# Fitting a helical minibinder to an NTF2 family protein

A surface built from strands and loops asks two things of a helical binder. Nonpolar side chains must fit closely enough to exclude water, and charged groups that lose water must find partners in its place. The site considered here, on a nuclear transport factor 2 (NTF2) family protein from Streptacidiphilus, poses both problems, with aromatic rings and a proline lying among acidic and basic residues.

Target sequence: MNSSPGHPPDTLLPTPVRRLLDAVDRGDSDAFAELFGTDGVVDDWGRVFVGREQVRDWSDREFLGLNGRLTVHRWSTQPPPVLIVTIGTDGGYNGPSTLTFTLSPDGEGIDRMAMTD

Starting minibinder, 94 residues: MPSEEEVERYVAELRSAESPEEFREVVERILREHSAEEAEVILRAAGIGGTPLSIALAMKRGEASPEDREFDLRRGYMAALAGNPEKLEAWLSR

In silico complex, binder last:
Amino acid sequence: MNSSPGHPPDTLLPTPVRRLLDAVDRGDSDAFAELFGTDGVVDDWGRVFVGREQVRDWSDREFLGLNGRLTVHRWSTQPPPVLIVTIGTDGGYNGPSTLTFTLSPDGEGIDRMAMTD
Amino acid sequence: MPSEEEVERYVAELRSAESPEEFREVVERILREHSAEEAEVILRAAGIGGTPLSIALAMKRGEASPEDREFDLRRGYMAALAGNPEKLEAWLSR
Repeated sequence: MNSSPGHPPDTLLPTPVRRLLDAVDRGDSDAFAELFGTDGVVDDWGRVFVGREQVRDWSDREFLGLNGRLTVHRWSTQPPPVLIVTIGTDGGYNGPSTLTFTLSPDGEGIDRMAMTD
Repeated sequence: MPSEEEVERYVAELRSAESPEEFREVVERILREHSAEEAEVILRAAGIGGTPLSIALAMKRGEASPEDREFDLRRGYMAALAGNPEKLEAWLSR
């Protein structure tokens, strides 16, 4: 597991994970949701949202709609990619999480983002 | 309304829980012993907001599903842990 101080992890992360972090930094809900495929999944501590529409709705209610923020503390790029983060929101969940990613077969999108302790 | 001292004691209990089960026991006691309004004040003071807070208040009304209670337990526990800098740092370092 790699640590964050020094260069941004952007150049060491798979492209869709980097794009997800960039979309979160900008608060760009369209870019965030677009990274998930038609059957892409957010798994929020066992609550599962399938497809861009459900992922967008979840994000609007519980993440980017609440000014969601991620601070990346550690990461791994070995499959599956993992981020150890602190999540910040305005009035929602605030605390640490492990983000685990399953990328699409072509490596250009996200099939699953799981959020756990 | 709970006193500042009472709120501080509950917050300390929630933040010092060593497991989700310990955390659940404190939350359930708060919900049992206080009104919804009082419980909300206590839980927000411990950093428990958003969906975890909504589910806890639904538990008090008998309206939370078993799945929602499990979700609330784990996210609530992690939110409370974040208010303890030493525990948070230890968790982030794993």

All structures and binding effects described here come from computation, not from measurement. Every change is made in the binder, and each variant is compared with the running best, initially the starting design. Because changes arrive in groups, their individual roles can only be inferred.

## M78L, A82I and L92A

Variant M78L/A82I/L92A is predicted to be strongly affinity-lowering, and no reliable complex emerges. In the starting design, M78 of helix 5 lies across target Y93, P96 and D117, A82 sits near target P96, and L92 of helix 6 rests against target H73. Branched side chains may fit helix 5's positions poorly, while alanine gives up most of leucine's nonpolar surface.

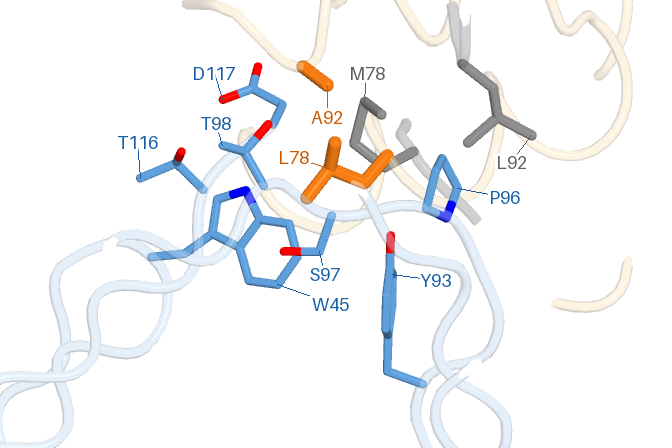
M78L and L92A, overlaid on the earlier pose near target Y93, P96 and D117, with old side chains gray, new ones orange and target residues blue. Throughout, dashed lines are the polar contacts of just the one model drawn; the text follows the consensus of the predictions, so the two can differ.

## D68E, F71K and A79L

Predicted binding under D68E, F71K and A79L is impaired. In helix 5, E68 fails to keep the salt bridge that D68 makes with target R47. F71 covers target D44, W45 and R47, whereas lysine shifts to target G46 and hydrogen-bonds to its backbone, probably a poor exchange for that nonpolar cover. L79 retains alanine's contact with target Y93.

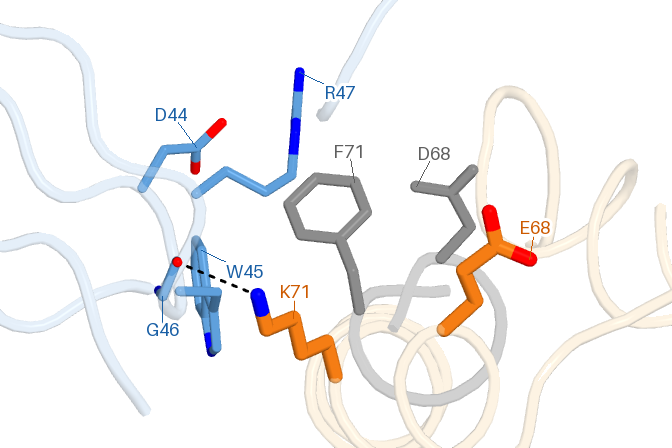
F71K and D68E beside target D44, W45, G46 and R47.

## D68K, R74N and L92F

Engineered into the running best, D68K, R74N and L92F are predicted to loosen binding greatly, leaving its geometry uncertain. Lysine puts a positive charge where aspartate pairs with target R47. Asparagine lacks the charge and reach that let binder R74, in helix 5, pair with target D117, and phenylalanine adds bulk near target H73. Lost charge complementarity is a plausible cause.

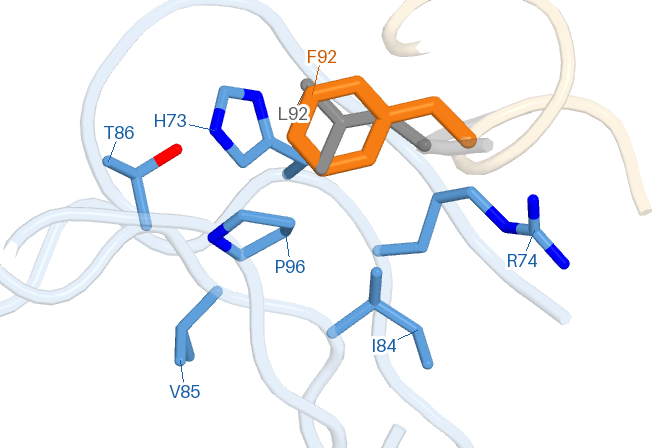
L92F among target H73, R74, I84 and T86.

## F71V, M78I and L81R

Variant F71V/M78I/L81R is computed to be strongly affinity-lowering, with no dependable placement on the target. Valine and isoleucine branch close to the backbone, suit helices less well, and shorten the reach toward target W45 and Y93, respectively. Arginine brings a charge to position 81 of helix 5, where leucine only grazes the nonpolar target P96.

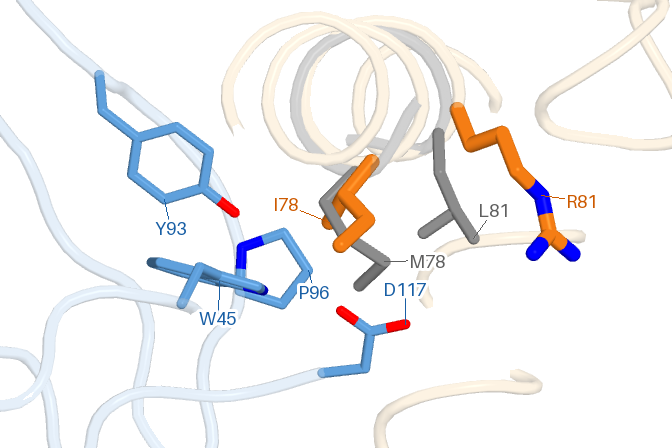
M78I and L81R near target W45, Y93, P96 and D117.

## F71I, L81M and S93P

Modelled binding under F71I, L81M and S93P is roughly preserved, and the running best stands. I71 still lies against target W45 and R47, suggesting that an aromatic ring is not essential here. M81 remains peripheral. P93, at the end of helix 6, meets target M1, R74 and I84 and hydrogen-bonds through its backbone to target R74, but binder L92 and R94 lose their bonds to that residue. Gains and losses appear to cancel.

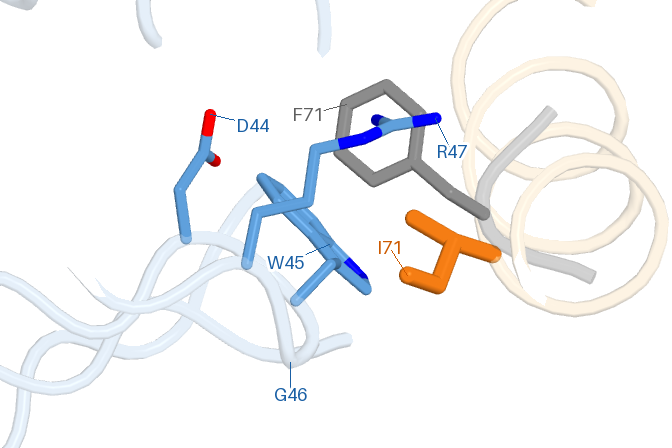
F71I beside target D44, W45, G46 and R47.

## T51V, P52D and A82Y

Introduced together, T51V, P52D and A82Y are predicted to tighten binding greatly, and this variant becomes the running best. A82 scarcely reaches the target, but tyrosine spreads across target T86, N94, G95 and P96. Glycine leaves the backbone exposed and proline offers a nonpolar ring, a good seat for a flat aromatic group.

In helix 4, V51 replaces threonine's hydrogen bond to target E62 with close contact against target R47 and E62, while D52 just brushes target Y93. Binder L92 gains contact with target T86, and the salt bridge from binder D68 disappears, so it seems dispensable. Y82 is the likeliest source of the gain, although no variant isolates it.

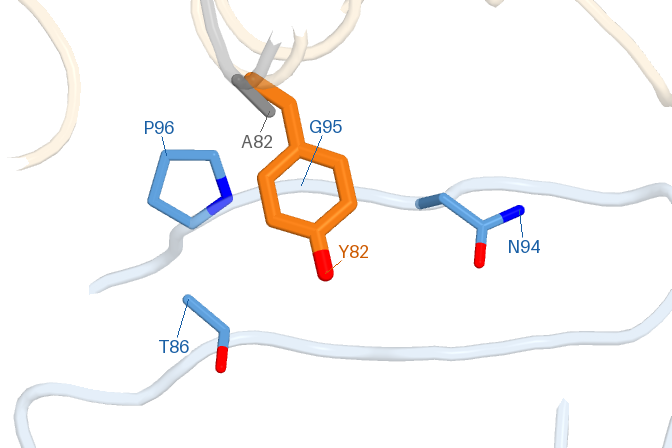
A82Y against target T86, N94, G95 and P96.

## D52M, R74D and R94Y

Variant D52M/R74D/R94Y is predicted to be severely affinity-lowering, and its position on the target is unresolved. Reversing the charge of binder R74 would set one carboxylate against another at target D117. Tyrosine also replaces the terminal R94, which hydrogen-bonds to target T98 and, through backbone, to target R74. D52 has little contact to lose, so suspicion falls on the arginine replacements.

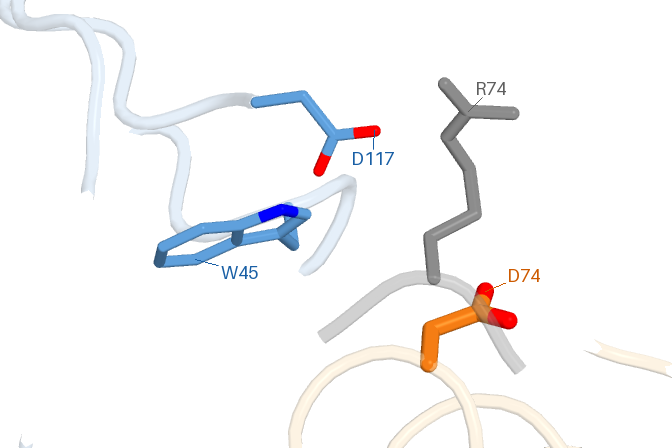
R74D near target W45 and D117.

## G49H, R75V and L88W

Computed binding under G49H, R75V and L88W is severely impaired, without a credible bound arrangement. R75 in helix 5 pairs with target D44 and lies against target W45 and Y93; valine has neither its charge nor its length. The other changes may cause crowding, in the binder loop beside target G91 and G92 and where L88 of helix 6 meets target P96.

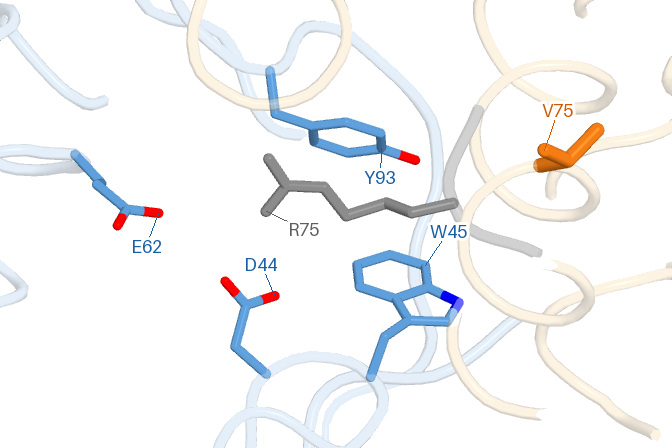
R75V, overlaid on the earlier pose, with target D44, W45, E62 and Y93.

## R74M, L81W and L92A

Built into the running best, R74M, L81W and L92A are expected to weaken binding sharply, and no trustworthy complex forms. Methionine keeps much of arginine's length but cannot form the salt bridge to target D117. Alanine is too short to replace leucine against target H73 and T86, and tryptophan may be too bulky beside target P96.

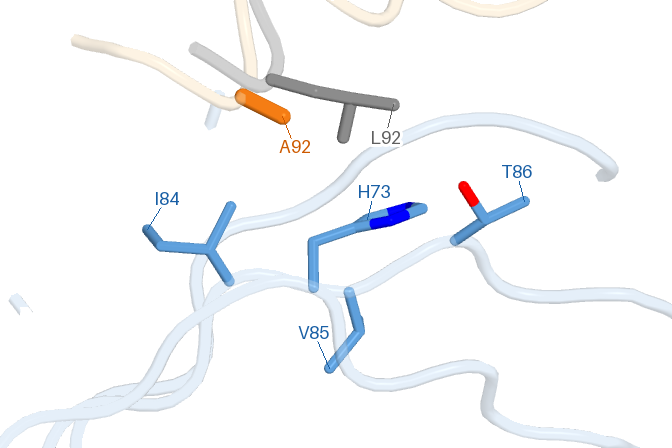
L92A near target H73, I84, V85 and T86.

## R24A, D72F and S93A

Variant R24A/D72F/S93A is predicted to be affinity-enhancing and becomes the running best. Positions 24, in helix 2, and 72, in helix 5, make no lasting target contact before or after, and A93, like serine, only skims target R74. Binder R94 gains a hydrogen bond to the backbone of target D117. Alanine's preference for helices might steady the end of the chain, but the changed residues' own contacts do not explain the improvement.

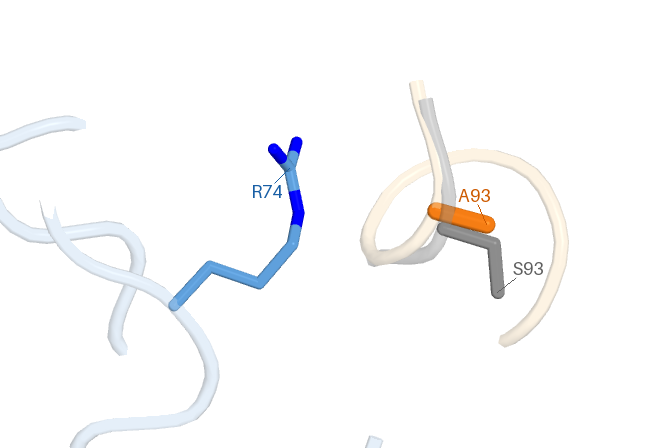
S93A beside target R74.

## F71Y, R75K and L92F

Predicted binding under F71Y, R75K and L92F is impaired, although each change is chemically conservative. Y71 keeps phenylalanine's contacts and adds hydrogen bonds to target D44 and R47. K75 retains the salt bridge to target D44 and the contacts with target W45 and Y93. F92 trades target T86 for I84 and P96. These contacts reveal no clear cause; added hydrogen bonds need not repay the cost of removing water from polar groups.

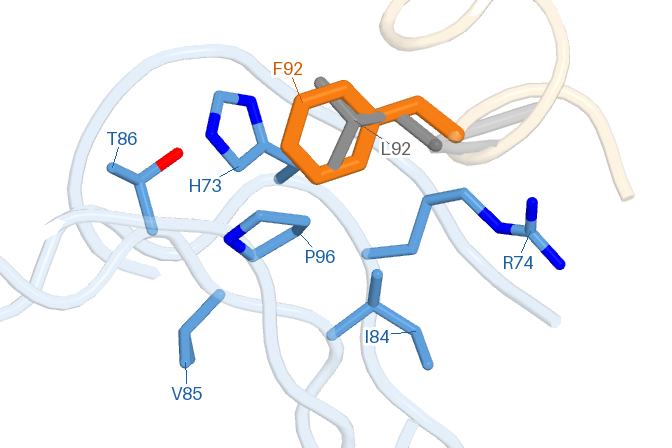
L92F with target H73, I84, T86 and P96.

## R75Y, M78I and L92F

Placed in the running best, R75Y, M78I and L92F are predicted to loosen binding drastically, with no well-defined complex. Tyrosine cannot reproduce the salt bridge to target D44. Isoleucine shortens the side chain spanning target Y93, P96 and D117, and phenylalanine enlarges the one against target H73 and T86. Both charge and shape may be at fault.

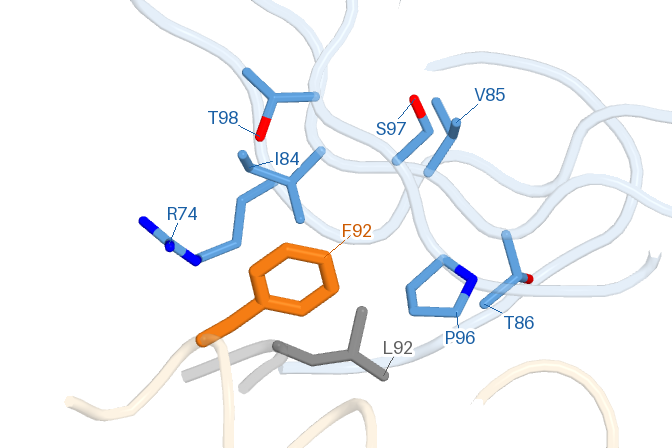
L92F, overlaid on the earlier pose, near target R74, I84, T86 and P96.

## W91L, L92M and R94L

Variant W91L/L92M/R94L is modelled as strongly affinity-lowering. The broad indole of W91, in helix 6, covers target I84, P96, S97 and D117, whereas leucine reaches only target P96. M92 loses target T86, L94 loses all of arginine's hydrogen bonds, and binder Y82 slips off target P96. Nonpolar character alone seems insufficient without matching size and shape.

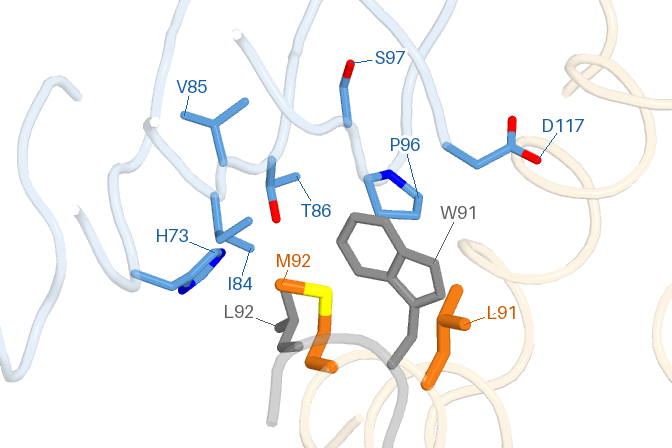
L92M and W91L near target H73, I84, T86 and P96.

## A79L, L92A and A93S

Expected binding under A79L, L92A and A93S is greatly impaired. A92 makes only glancing contact, giving up leucine's fit against target H73 and T86 and its backbone hydrogen bond to target R74. L79 adds target N94 to its contact with target Y93, but binder M78 loses that tyrosine. S93 remains marginal. The space left at position 92 probably contributes, and the larger residue at 79 may disturb its neighbor.

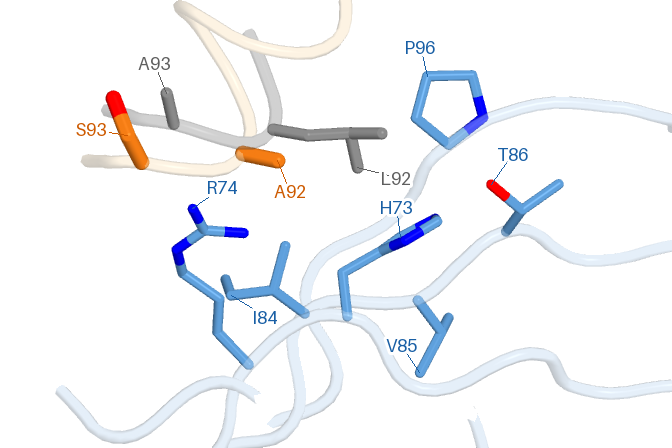
L92A and A93S near target H73, R74, I84 and T86.

## F71H, W91Y and A93Y

Engineered into the running best, F71H, W91Y and A93Y are computed to loosen binding greatly. H71 hydrogen-bonds to the backbone of target W45 but leaves target D44. Y91 bonds to target T98 but uncovers target I84 and S97, while Y93 of the binder leans against target R74. Binder R94 loses its bonds to target T98 and D117, and binder Y82 leaves target P96. The new interactions apparently fail to compensate.

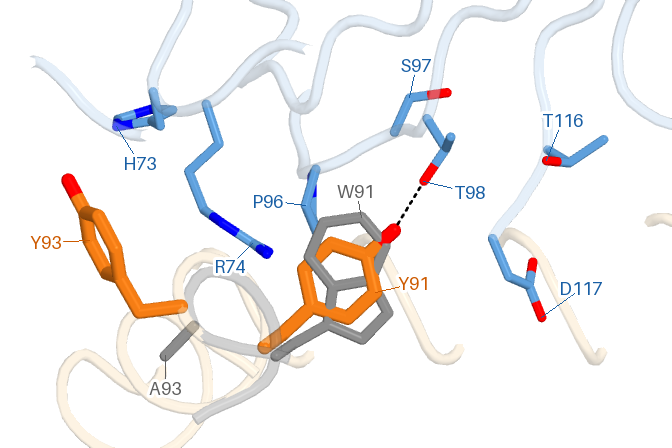
W91Y and A93Y near target R74, P96, T98 and D117.

## M78F, L92E and R94Q

Variant M78F/L92E/R94Q is predicted to be strongly affinity-lowering. F78 contacts target W45 in place of Y93. E92 brings a charge to a leucine site, losing target T86 and the backbone bond to target R74. Q94 keeps its own backbone bond but not arginine's links to target T98 and D117. Binder Y82 also loses target T86, suggesting a poorer fit across both helices.

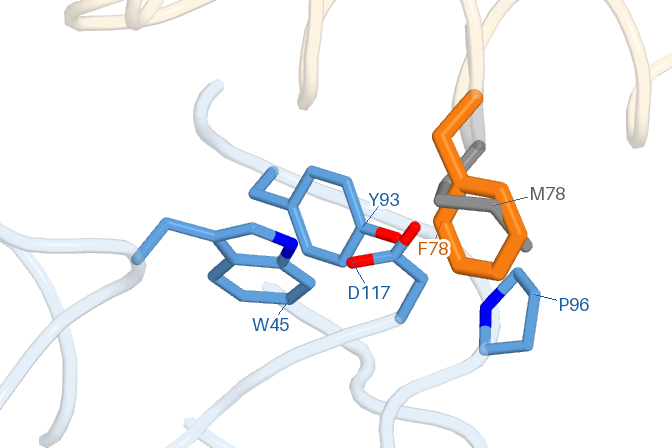
M78F among target W45, Y93, P96 and D117.

## G50L, A79N and W91K

Modelled binding under G50L, A79N and W91K is severely impaired, and the binder cannot be placed with assurance. Loop residue G50 makes a backbone-to-backbone hydrogen bond with target G91, a close approach that leucine may hinder. Asparagine puts a polar group against target Y93, and lysine replaces the broad ring over target I84 and P96 with a narrow, charged chain.

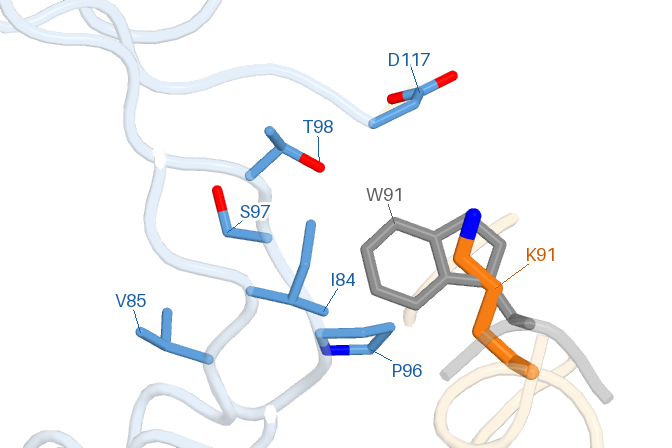
W91K near target I84, P96, S97 and D117.

## R74A, R75M and A79M

Introduced together, R74A, R75M and A79M are predicted to weaken binding greatly. M75 still lies against target W45 and Y93, and M79 keeps the contact with target Y93, but the arginines' salt bridges to target D117 and D44 are gone. With the nonpolar contacts largely intact, the result points toward charge pairing, without separating the two bridges.

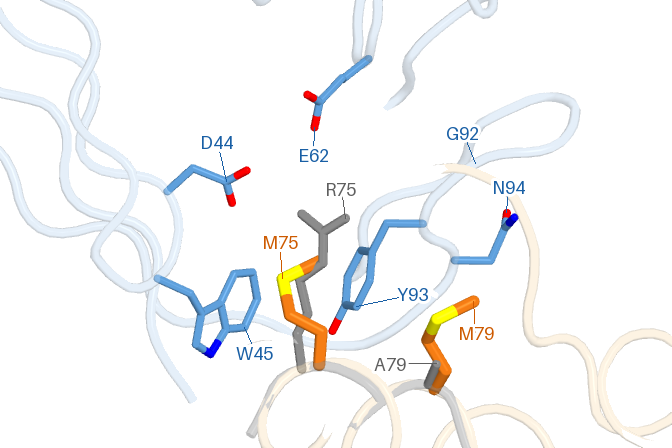
R75M and A79M near target D44, W45, E62 and Y93.

## What this target wants from a binder

The overall best design carries T51V, P52D and A82Y together with R24A, D72F and S93A. It has a confidently modelled interface and is predicted to bind far better than the start.

Final sequence: MPSEEEVERYVAELRSAESPEEFAEVVERILREHSAEEAEVILRAAGIGGVDLSIALAMKRGEASPEDREFFLRRGYMAALYGNPEKLEAWLAR

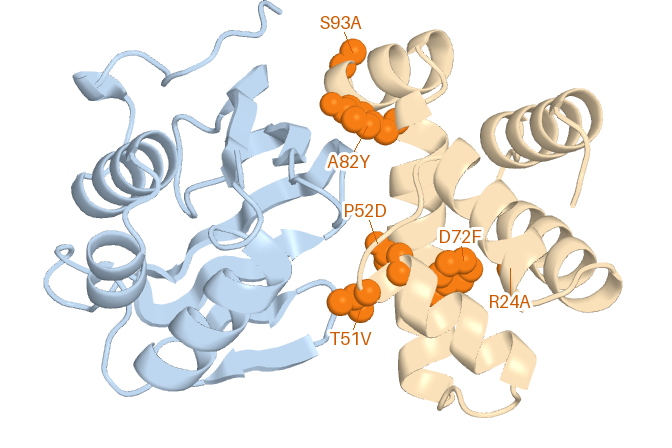
The final complex, with the target pale blue, the binder pale orange and side chains that differ from the start as orange spheres.

The predictions favor a closely fitted, largely nonpolar cluster around target P96, formed by binder M78, Y82, L88 and W91. Position 78 appears to suit flexible methionine, and positions 82 and 91 broad aromatic rings. Leucine is favored at 92 against target H73 and T86, alanine at 79 against target Y93, and a sizable nonpolar residue at 71 over target W45. Binder G50 supplies a backbone bond to target G91, with V51 resting against target E62.

Around this cluster, the predictions favor arginines: binder R74 paired with target D117, R75 with target D44, and R94 hydrogen-bonded to target R74, T98 and D117. They disfavor variants that remove these charges, shrink W91, replace M78 or L92, or trade nonpolar cover for isolated hydrogen bonds. These preferences are inferred from grouped changes, and whether any of the designs binds remains untested.